Q: The target is a Rieske domain-containing protein: MAVSQRKPGDINPNDQILIARTDRPGTDYLQYVWVLVCARRNPGGAICGHRYGANGSDFHIRKCPSCQRGAAGLDIEGLL

The starting minibinder is: GSPFSERDFERVAEAFARLLKRQPGPLSKYELLALAVLAAREAARELGLPVSDSDIFRAATSGEFEREAKKLVGLSPENARTFKEMLEELKRRQ

Modelled complex:
Amino acid sequence: MAVSQRKPGDINPNDQILIARTDRPGTDYLQYVWVLVCARRNPGGAICGHRYGANGSDFHIRKCPSCQRGAAGLDIEGLL
Amino acid sequence: GSPFSERDFERVAEAFARLLKRQPGPLSKYELLALAVLAAREAARELGLPVSDSDIFRAATSGEFEREAKKLVGLSPENARTFKEMLEELKRRQ
């Protein structure tokens, strides 16, 4: 079974969206660091919107560091 | 091809306007992009369109969506400028 490569727009089960790939290799050396945004909605319907970096290999299980108690994200300020 | 027709982008823009009303503005380019993605996903669900995540992302970042969103006056000038800058940045990264 072929495994799809990560692409901008992919959404995981925790409502994290892959926005852009950076040129930085992931800290696990398997894929690149990606910019993610949390699209989890609060009860009022507003999205969290937290922006952070993560290894592409971890995307499928990523939880938001801000609203879902996920692991701290990787710094992306210089990568944008 | 996109599975979204021209008329479908009106539905995406309507969903985007609804989501935007719940967000205090102005928003960052990434927040606007996330809302656009959610709007396209919601519109596709409502329309029964069989779409991939890639189809949704392309719709959310398309000129067709941008045009329809501007018509709905749900974008402040600041948010519209921020959205355009986000689209330009994504093109540079691809």
């Amino acid at each position: 079974m072929a495994v799809s490569q990560r692409k901008p727009g992919d959404i995981n089960p925790n409502d994290q969206i892959l926005i852009a790939r950076t040129d930085r290799p992931g800290t696990d050396y398997l894929q690149y660091v990606w910019v993610l945004v949390c699209a989890r909605r609060n009860p009022g319907g507003a999205i969290c919107g937290h922006r952070y970096g993560a290894n592409g290999s971890d995307f499928h299980i990523r939880k938001c560091p801000s609203c879902q108690r996920g692991a701290a994200g990787l710094d992306i300020e210089g990568l944008l | 091809g996109s599975p979204f027709s021209e008329r479908d982008f009106e539905r995406v823009a309507e969903a985007f306007a609804r989501l935007l009303k719940r967000q205090p503005g102005p928003l960052s380019k990434y927040e606007l992009l996330a809302l656009a993605v959610l709007a396209a996903r919601e519109a596709a669900r409502e329309l029964g369109l069989p779409v991939s995540d890639s189809d949704i992302f392309r719709a959310a970042t398309s000129g067709e969506f941008e045009r329809e969103a501007k018509k709905l006056v749900g974008l402040s000038p600041e948010n519209a400028r921020t959205f355009k800058e986000m689209l330009e940045e994504l093109k540079r990264r691809q």

All structures and binding changes here are predicted, not measured.

Do the binder mutations Tyr30Trp and Glu64Arg give a predicted gain, loss or no change?

A: Essentially no change, so the starting design remains the current lead. On helix 2, Trp30 keeps tyrosine's contacts with target Ile19, Arg51 and Leu80 but loses Val37. Binder Arg93 also loses its hydrogen bond to the target's Leu79 backbone. Position 64 makes no lasting contact either way.

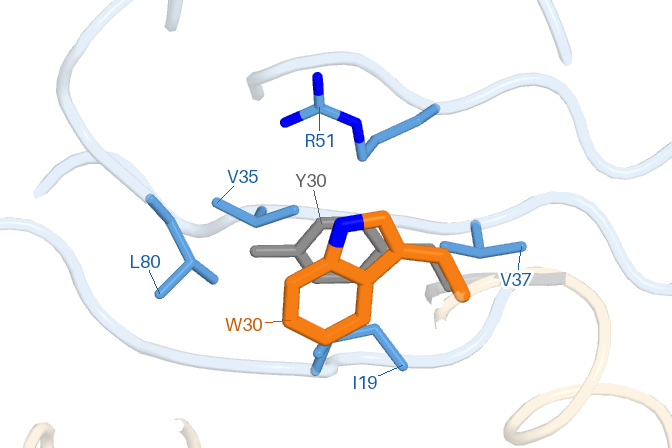
Tyr30Trp is shown with the old side chain gray, the new one orange, and target residues, including Ile19, Val37, Arg51 and Leu80, blue. Only one of the repeated predictions is pictured each time, with dashes for its possible hydrogen bonds; the text goes by what most predictions agree on, which may be fewer bonds.

Q: What net effect is expected from Arg41Ala with Glu89Asp?

A: A net loss. Binder Arg41 rests against target Ile11, while Glu89 only grazes target Leu80. The mutant has no reliable docking arrangement, and this pair alone cannot show which mutation is responsible.

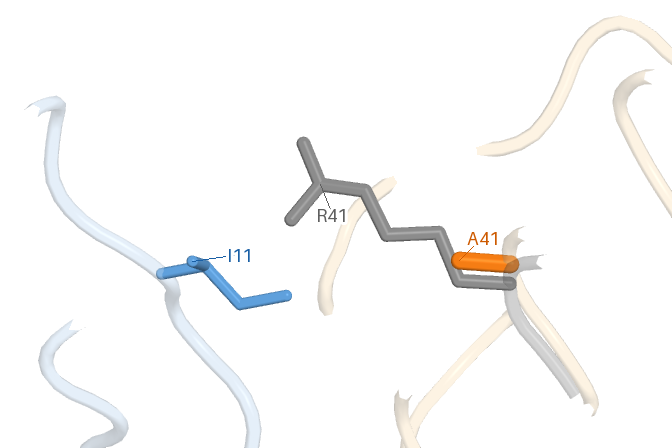
Binder Arg41Ala is shown beside target Ile11.

Q: Is modelled binding worse or better with Tyr30Val and Leu33Met?

A: Worse. Both original residues touch target Ile19, and the mutant's placement is uncertain. Valine may be too small to cover the patch that tyrosine spans, though methionine could also contribute.

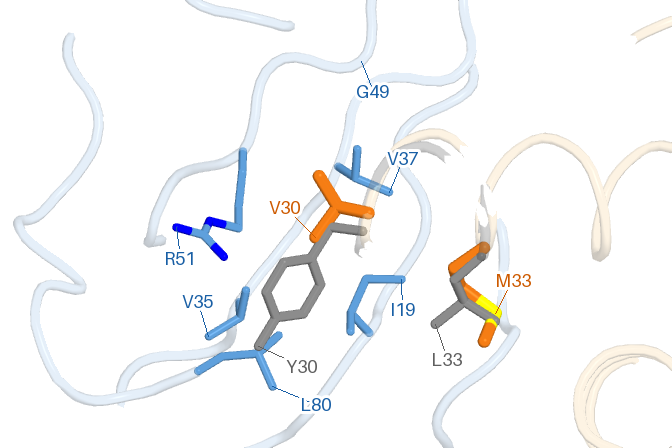
Tyr30Val and Leu33Met appear with target Ile19, Val37, Arg51 and Leu80.

Q: Would Arg41Ala alone be predicted to bind less well than the current lead?

A: Yes, far less well, with no dependable bound structure. This isolates binder Arg41, on helix 2, as important, perhaps because its long side chain reaches target surface, such as Ile11, that alanine cannot.

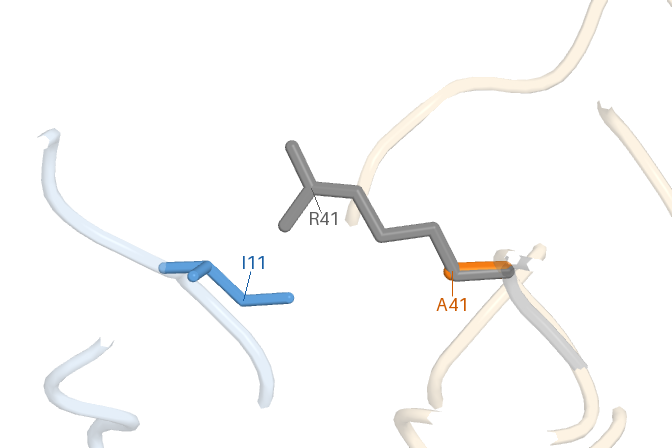
Arg41Ala is overlaid on the earlier design's pose, near target Ile11.

Q: Predicted gain, loss or no change from Gln23Met with Leu33Tyr?

A: A loss, and the mutant's position on the target is unclear. Gln23, in a binder loop, touches target Ala46, and binder Leu33 touches target Ile19. Tyrosine may crowd that contact, but the two effects cannot be separated.

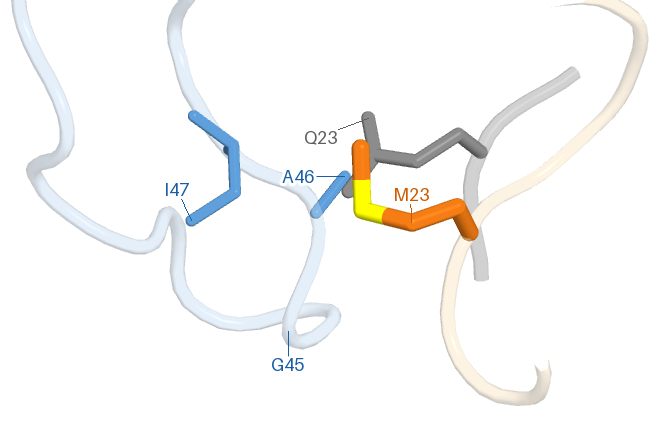
Gln23Met appears with target Gly45, Ala46 and Ile47.

Q: What net effect is computed for Tyr30Lys with Ser54Ala?

A: A large net loss, and no convincing complex emerges. Binder Ser54 merely brushes target Lys7, so the likelier cause is replacing the ring at 30 with a flexible, charged chain over a mostly hydrophobic patch that includes positive target Arg51.

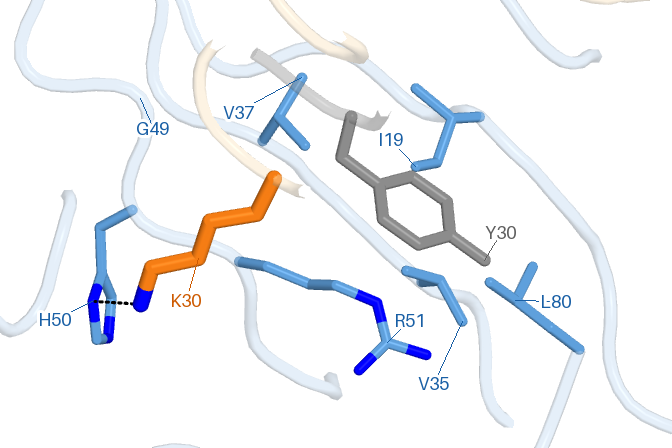
Tyr30Lys is shown with target Ile19, Val37, Arg51 and Leu80.

Q: Is predicted binding worse or better with Tyr30Trp and Glu68Arg?

A: Better, making this the current lead. Trp30 retains tyrosine's partners, including target Val37, while position 68 has no stable contact. Binder Arg41 trades target Ile11 for a salt bridge to target Asp15. Binder Gln23 now meets target Ile47, and binder Leu38 meets target Arg41. Tryptophan brings no gain alongside Glu64Arg, so it cannot take sole credit.

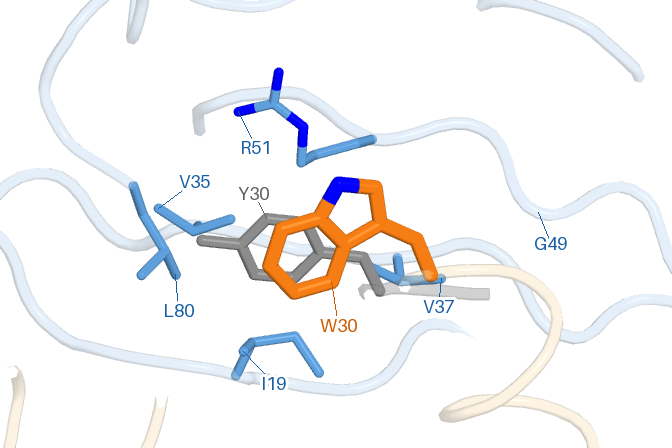
Tyr30Trp appears among target Ile19, Val37, Arg51 and Leu80.

Q: Would Leu19Lys with Phe57Ile be expected to weaken binding?

A: Yes, greatly, leaving the binder without a clear placement. Binder Leu19 lies against target Arg41, which could repel lysine. Phe57, on helix 3, covers target Pro8 and Gly9, where a flat ring may fit better than a branched chain.

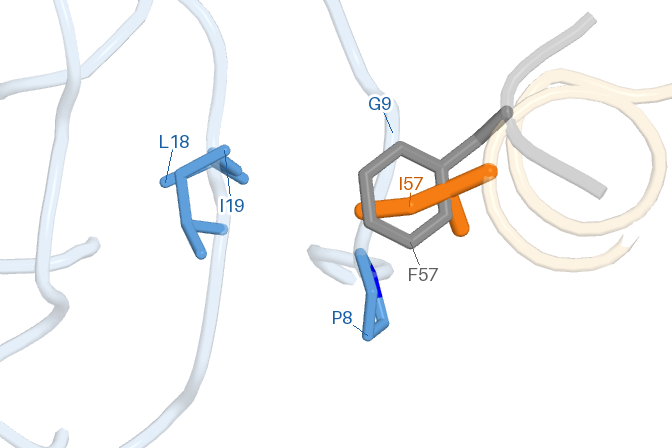
Phe57Ile is shown near target Pro8, Gly9 and Ile19.

Q: Predicted gain, loss or no change from Phe9His and Glu46Arg?

A: A gain, and both are carried forward. Neither position touches the target consistently, before or after. Binder Gln23 adds a hydrogen bond to the target's Gly45 backbone, but the contacts do not show how the mutations cause this.

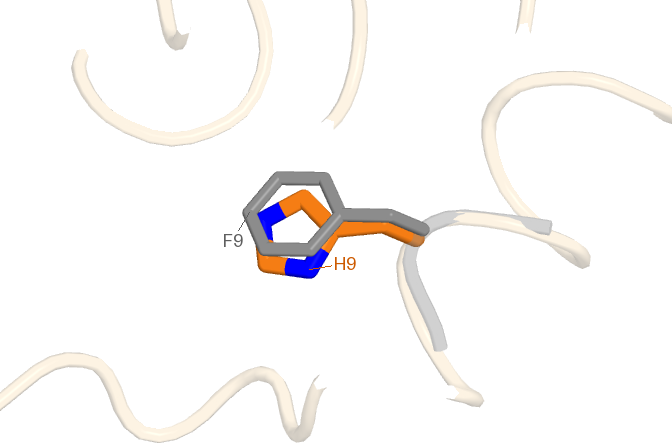
Phe9His is shown with no target residue close enough to draw.

Q: What is the computed net effect of Arg22Glu with Lys70Glu?

A: A net gain, and both join the current lead. On helix 1, Arg22 leans on target Gly45, whereas Glu22 forms a salt bridge with target Arg41. Position 70 stays out of the interface. The charge pairing is a plausible cause, although no mutant isolates it.

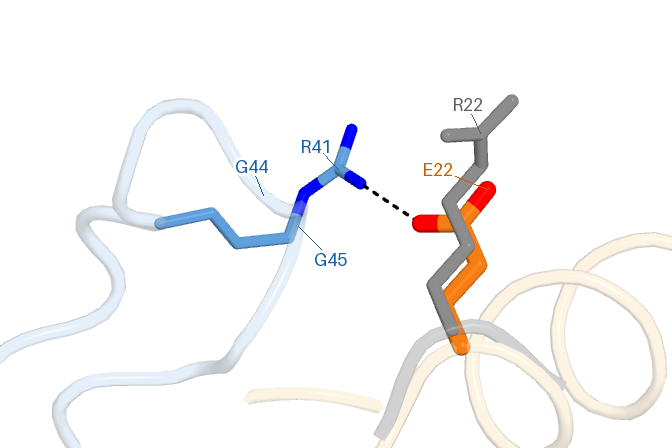
Arg22Glu appears with target Arg41, Gly44 and Gly45.

Q: Is predicted binding worse or better with Ala34Arg?

A: Far worse. Ala34, on helix 2, nestles against target Ala39 and Ile47. The mutant cannot be placed confidently, probably because arginine overfills this tight, nonpolar space.

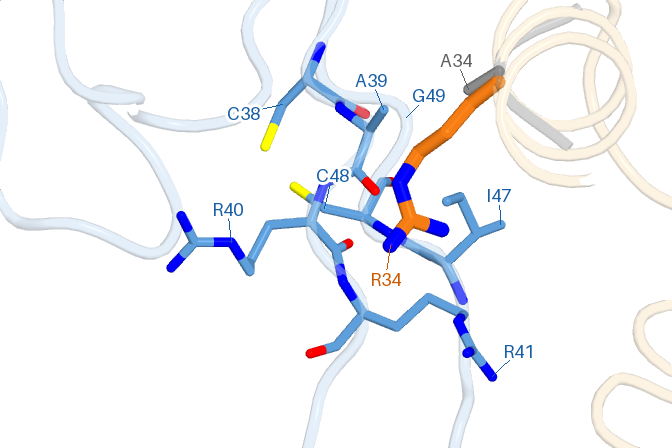
Ala34Arg is overlaid on the earlier design's pose, near target Ala39 and Ile47.

Q: Would Glu31Leu with Leu33Asp bind less well in the predictions?

A: Yes, much less well, with no trustworthy complex. Binder Glu31 contacts target Ile47, and Leu33 contacts target Ile19. Burying aspartate's charge against isoleucine is probably costly, though Glu31Leu may share the blame.

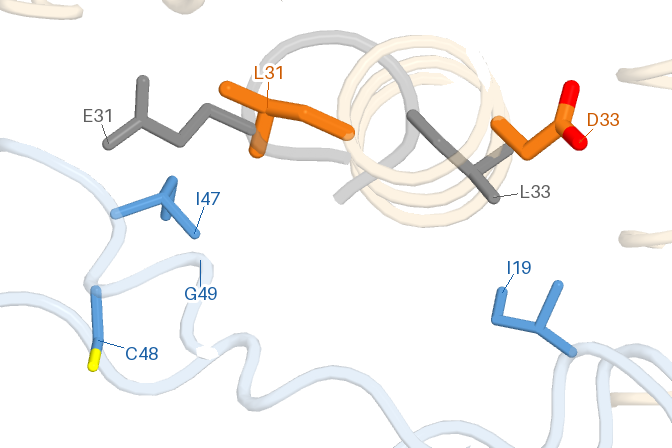
Glu31Leu and Leu33Asp are shown with target Ile19 and Ile47.

Q: Do Asp53Leu and Leu90Pro bring a modelled gain or loss?

A: A large loss. Leu53 removes a like-charge pairing with target Asp10 and still touches Asp10 and Ile11, but forfeits the hydrogen bond to Ile11's backbone. Binder Arg41 regains contact with target Ile11. Proline may distort helix 5: position 90 loses its faint contact with target Ile19, and binder Arg93 stops resting on target Leu80.

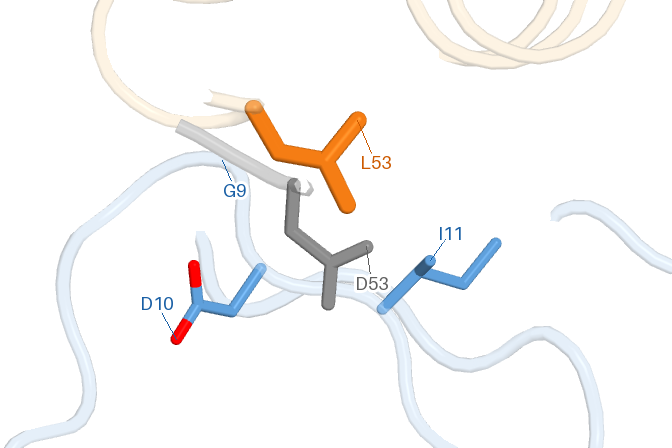
Asp53Leu appears beside target Gly9, Asp10 and Ile11.

Q: What net effect is expected from Trp30Phe with Arg93Leu?

A: Essentially none, so the current lead stays. Phe30 keeps contact with target Val37, Arg51 and Leu80. Leu93 loses the hydrogen bond to the target's Leu79 backbone but touches target Ala20 as well as Leu80, which may compensate.

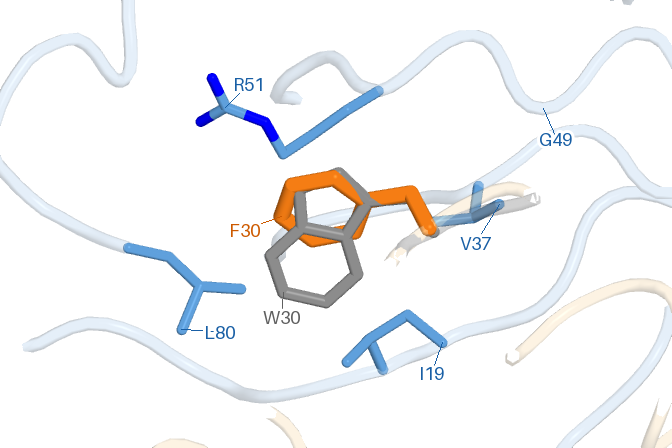
Trp30Phe is shown with target Val37, Arg51 and Leu80.

Q: Is computed binding worse or better with Leu20Tyr?

A: Better, and it is kept. Neither side chain at this helix 1 position makes lasting target contact. Binder Phe57 and Leu90 now settle against target Ile19, while binder Leu19 leaves target Arg41. The benefit seems indirect, perhaps through a shift in helix packing.

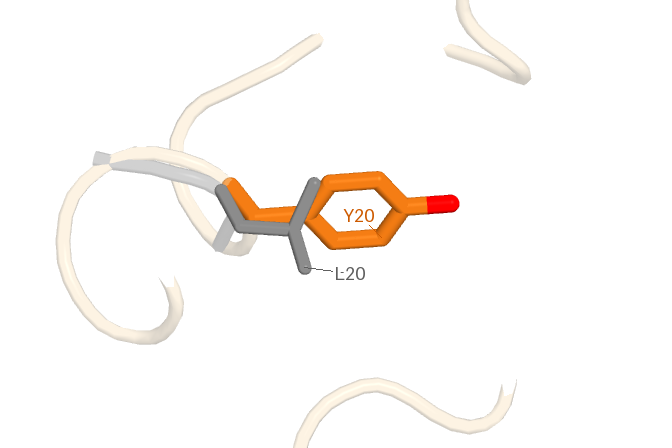
Leu20Tyr is shown with no target residue near enough to include.

Q: Would Gln23Met with Phe57Leu be predicted to bind less well?

A: Yes, less well. Met23 still touches target Ala46 and Ile47 but loses the hydrogen bonds to the Gly45 and Ile47 backbone. Leu57 keeps phenylalanine's partners, yet binder Asp53 loses its hold on target Ile11. New packing elsewhere, including binder Leu90 on target Leu80, apparently does not compensate.

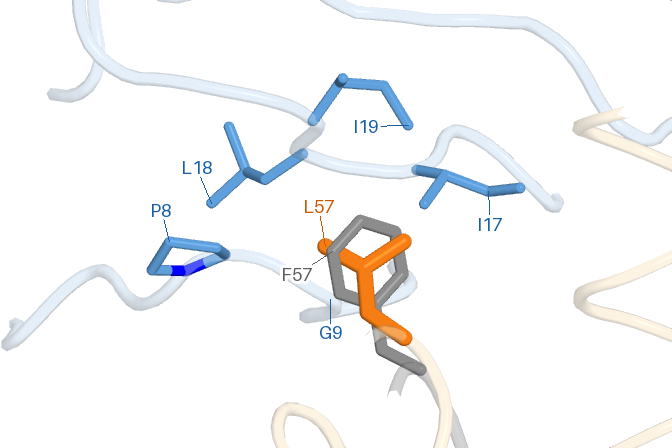
Phe57Leu appears with target Pro8, Gly9 and Ile19.

Q: Expected gain, loss or no change from Ala34Gly?

A: A large loss. Glycine only skims target Ile17, Ala39 and Ile47, and binder Gln23 stops packing against Ile47. Alanine's methyl group probably both fills the space and steadies the helix.

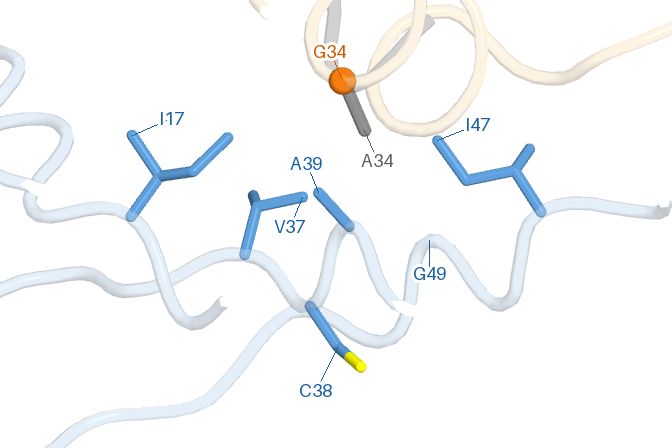
Ala34Gly is shown near target Ile17, Ala39 and Ile47.

Q: Which design is best overall?

A: The one carrying Phe9His, Leu20Tyr, Arg22Glu, Tyr30Trp, Glu46Arg, Glu68Arg and Lys70Glu: GSPFSERDHERVAEAFARLYKEQPGPLSKWELLALAVLAAREAARRLGLPVSDSDIFRAATSGEFERRAEKLVGLSPENARTFKEMLEELKRRQ

It is predicted to bind far better than the start, with a confidently modelled interface.

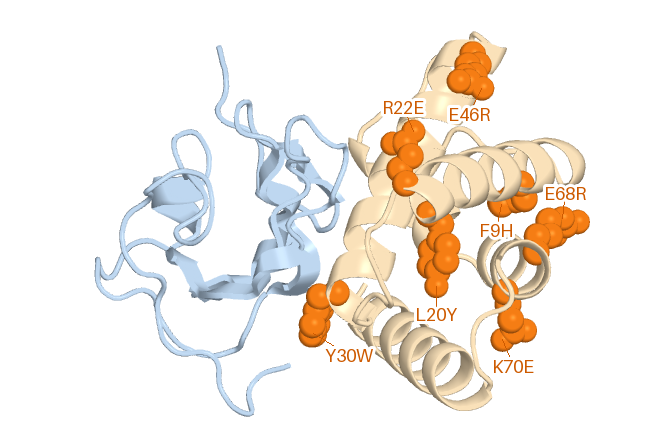
The final complex shows the target in pale blue and the binder in pale orange, with changed side chains as orange spheres.

Q: What does this target want from a binder?

A: The predictions favor a snug helix 2, with an aromatic ring at 30, leucine at 33, alanine at 34, and arginine at 41 reaching target Asp15. Around it, they favor Glu22 opposite target Arg41, Gln23 and Asp53 hydrogen bonding to target backbone, and Phe57 over target Pro8, Gly9 and Ile19. Except at 34 and 41, this evidence comes from paired mutations. The predictions disfavor arginine or glycine at 34 and alanine at 41. Less certainly, they argue against charge at 19, 30 or 33, proline in helix 5, and trading the hydrogen bonds at 23 and 53 for nonpolar contact.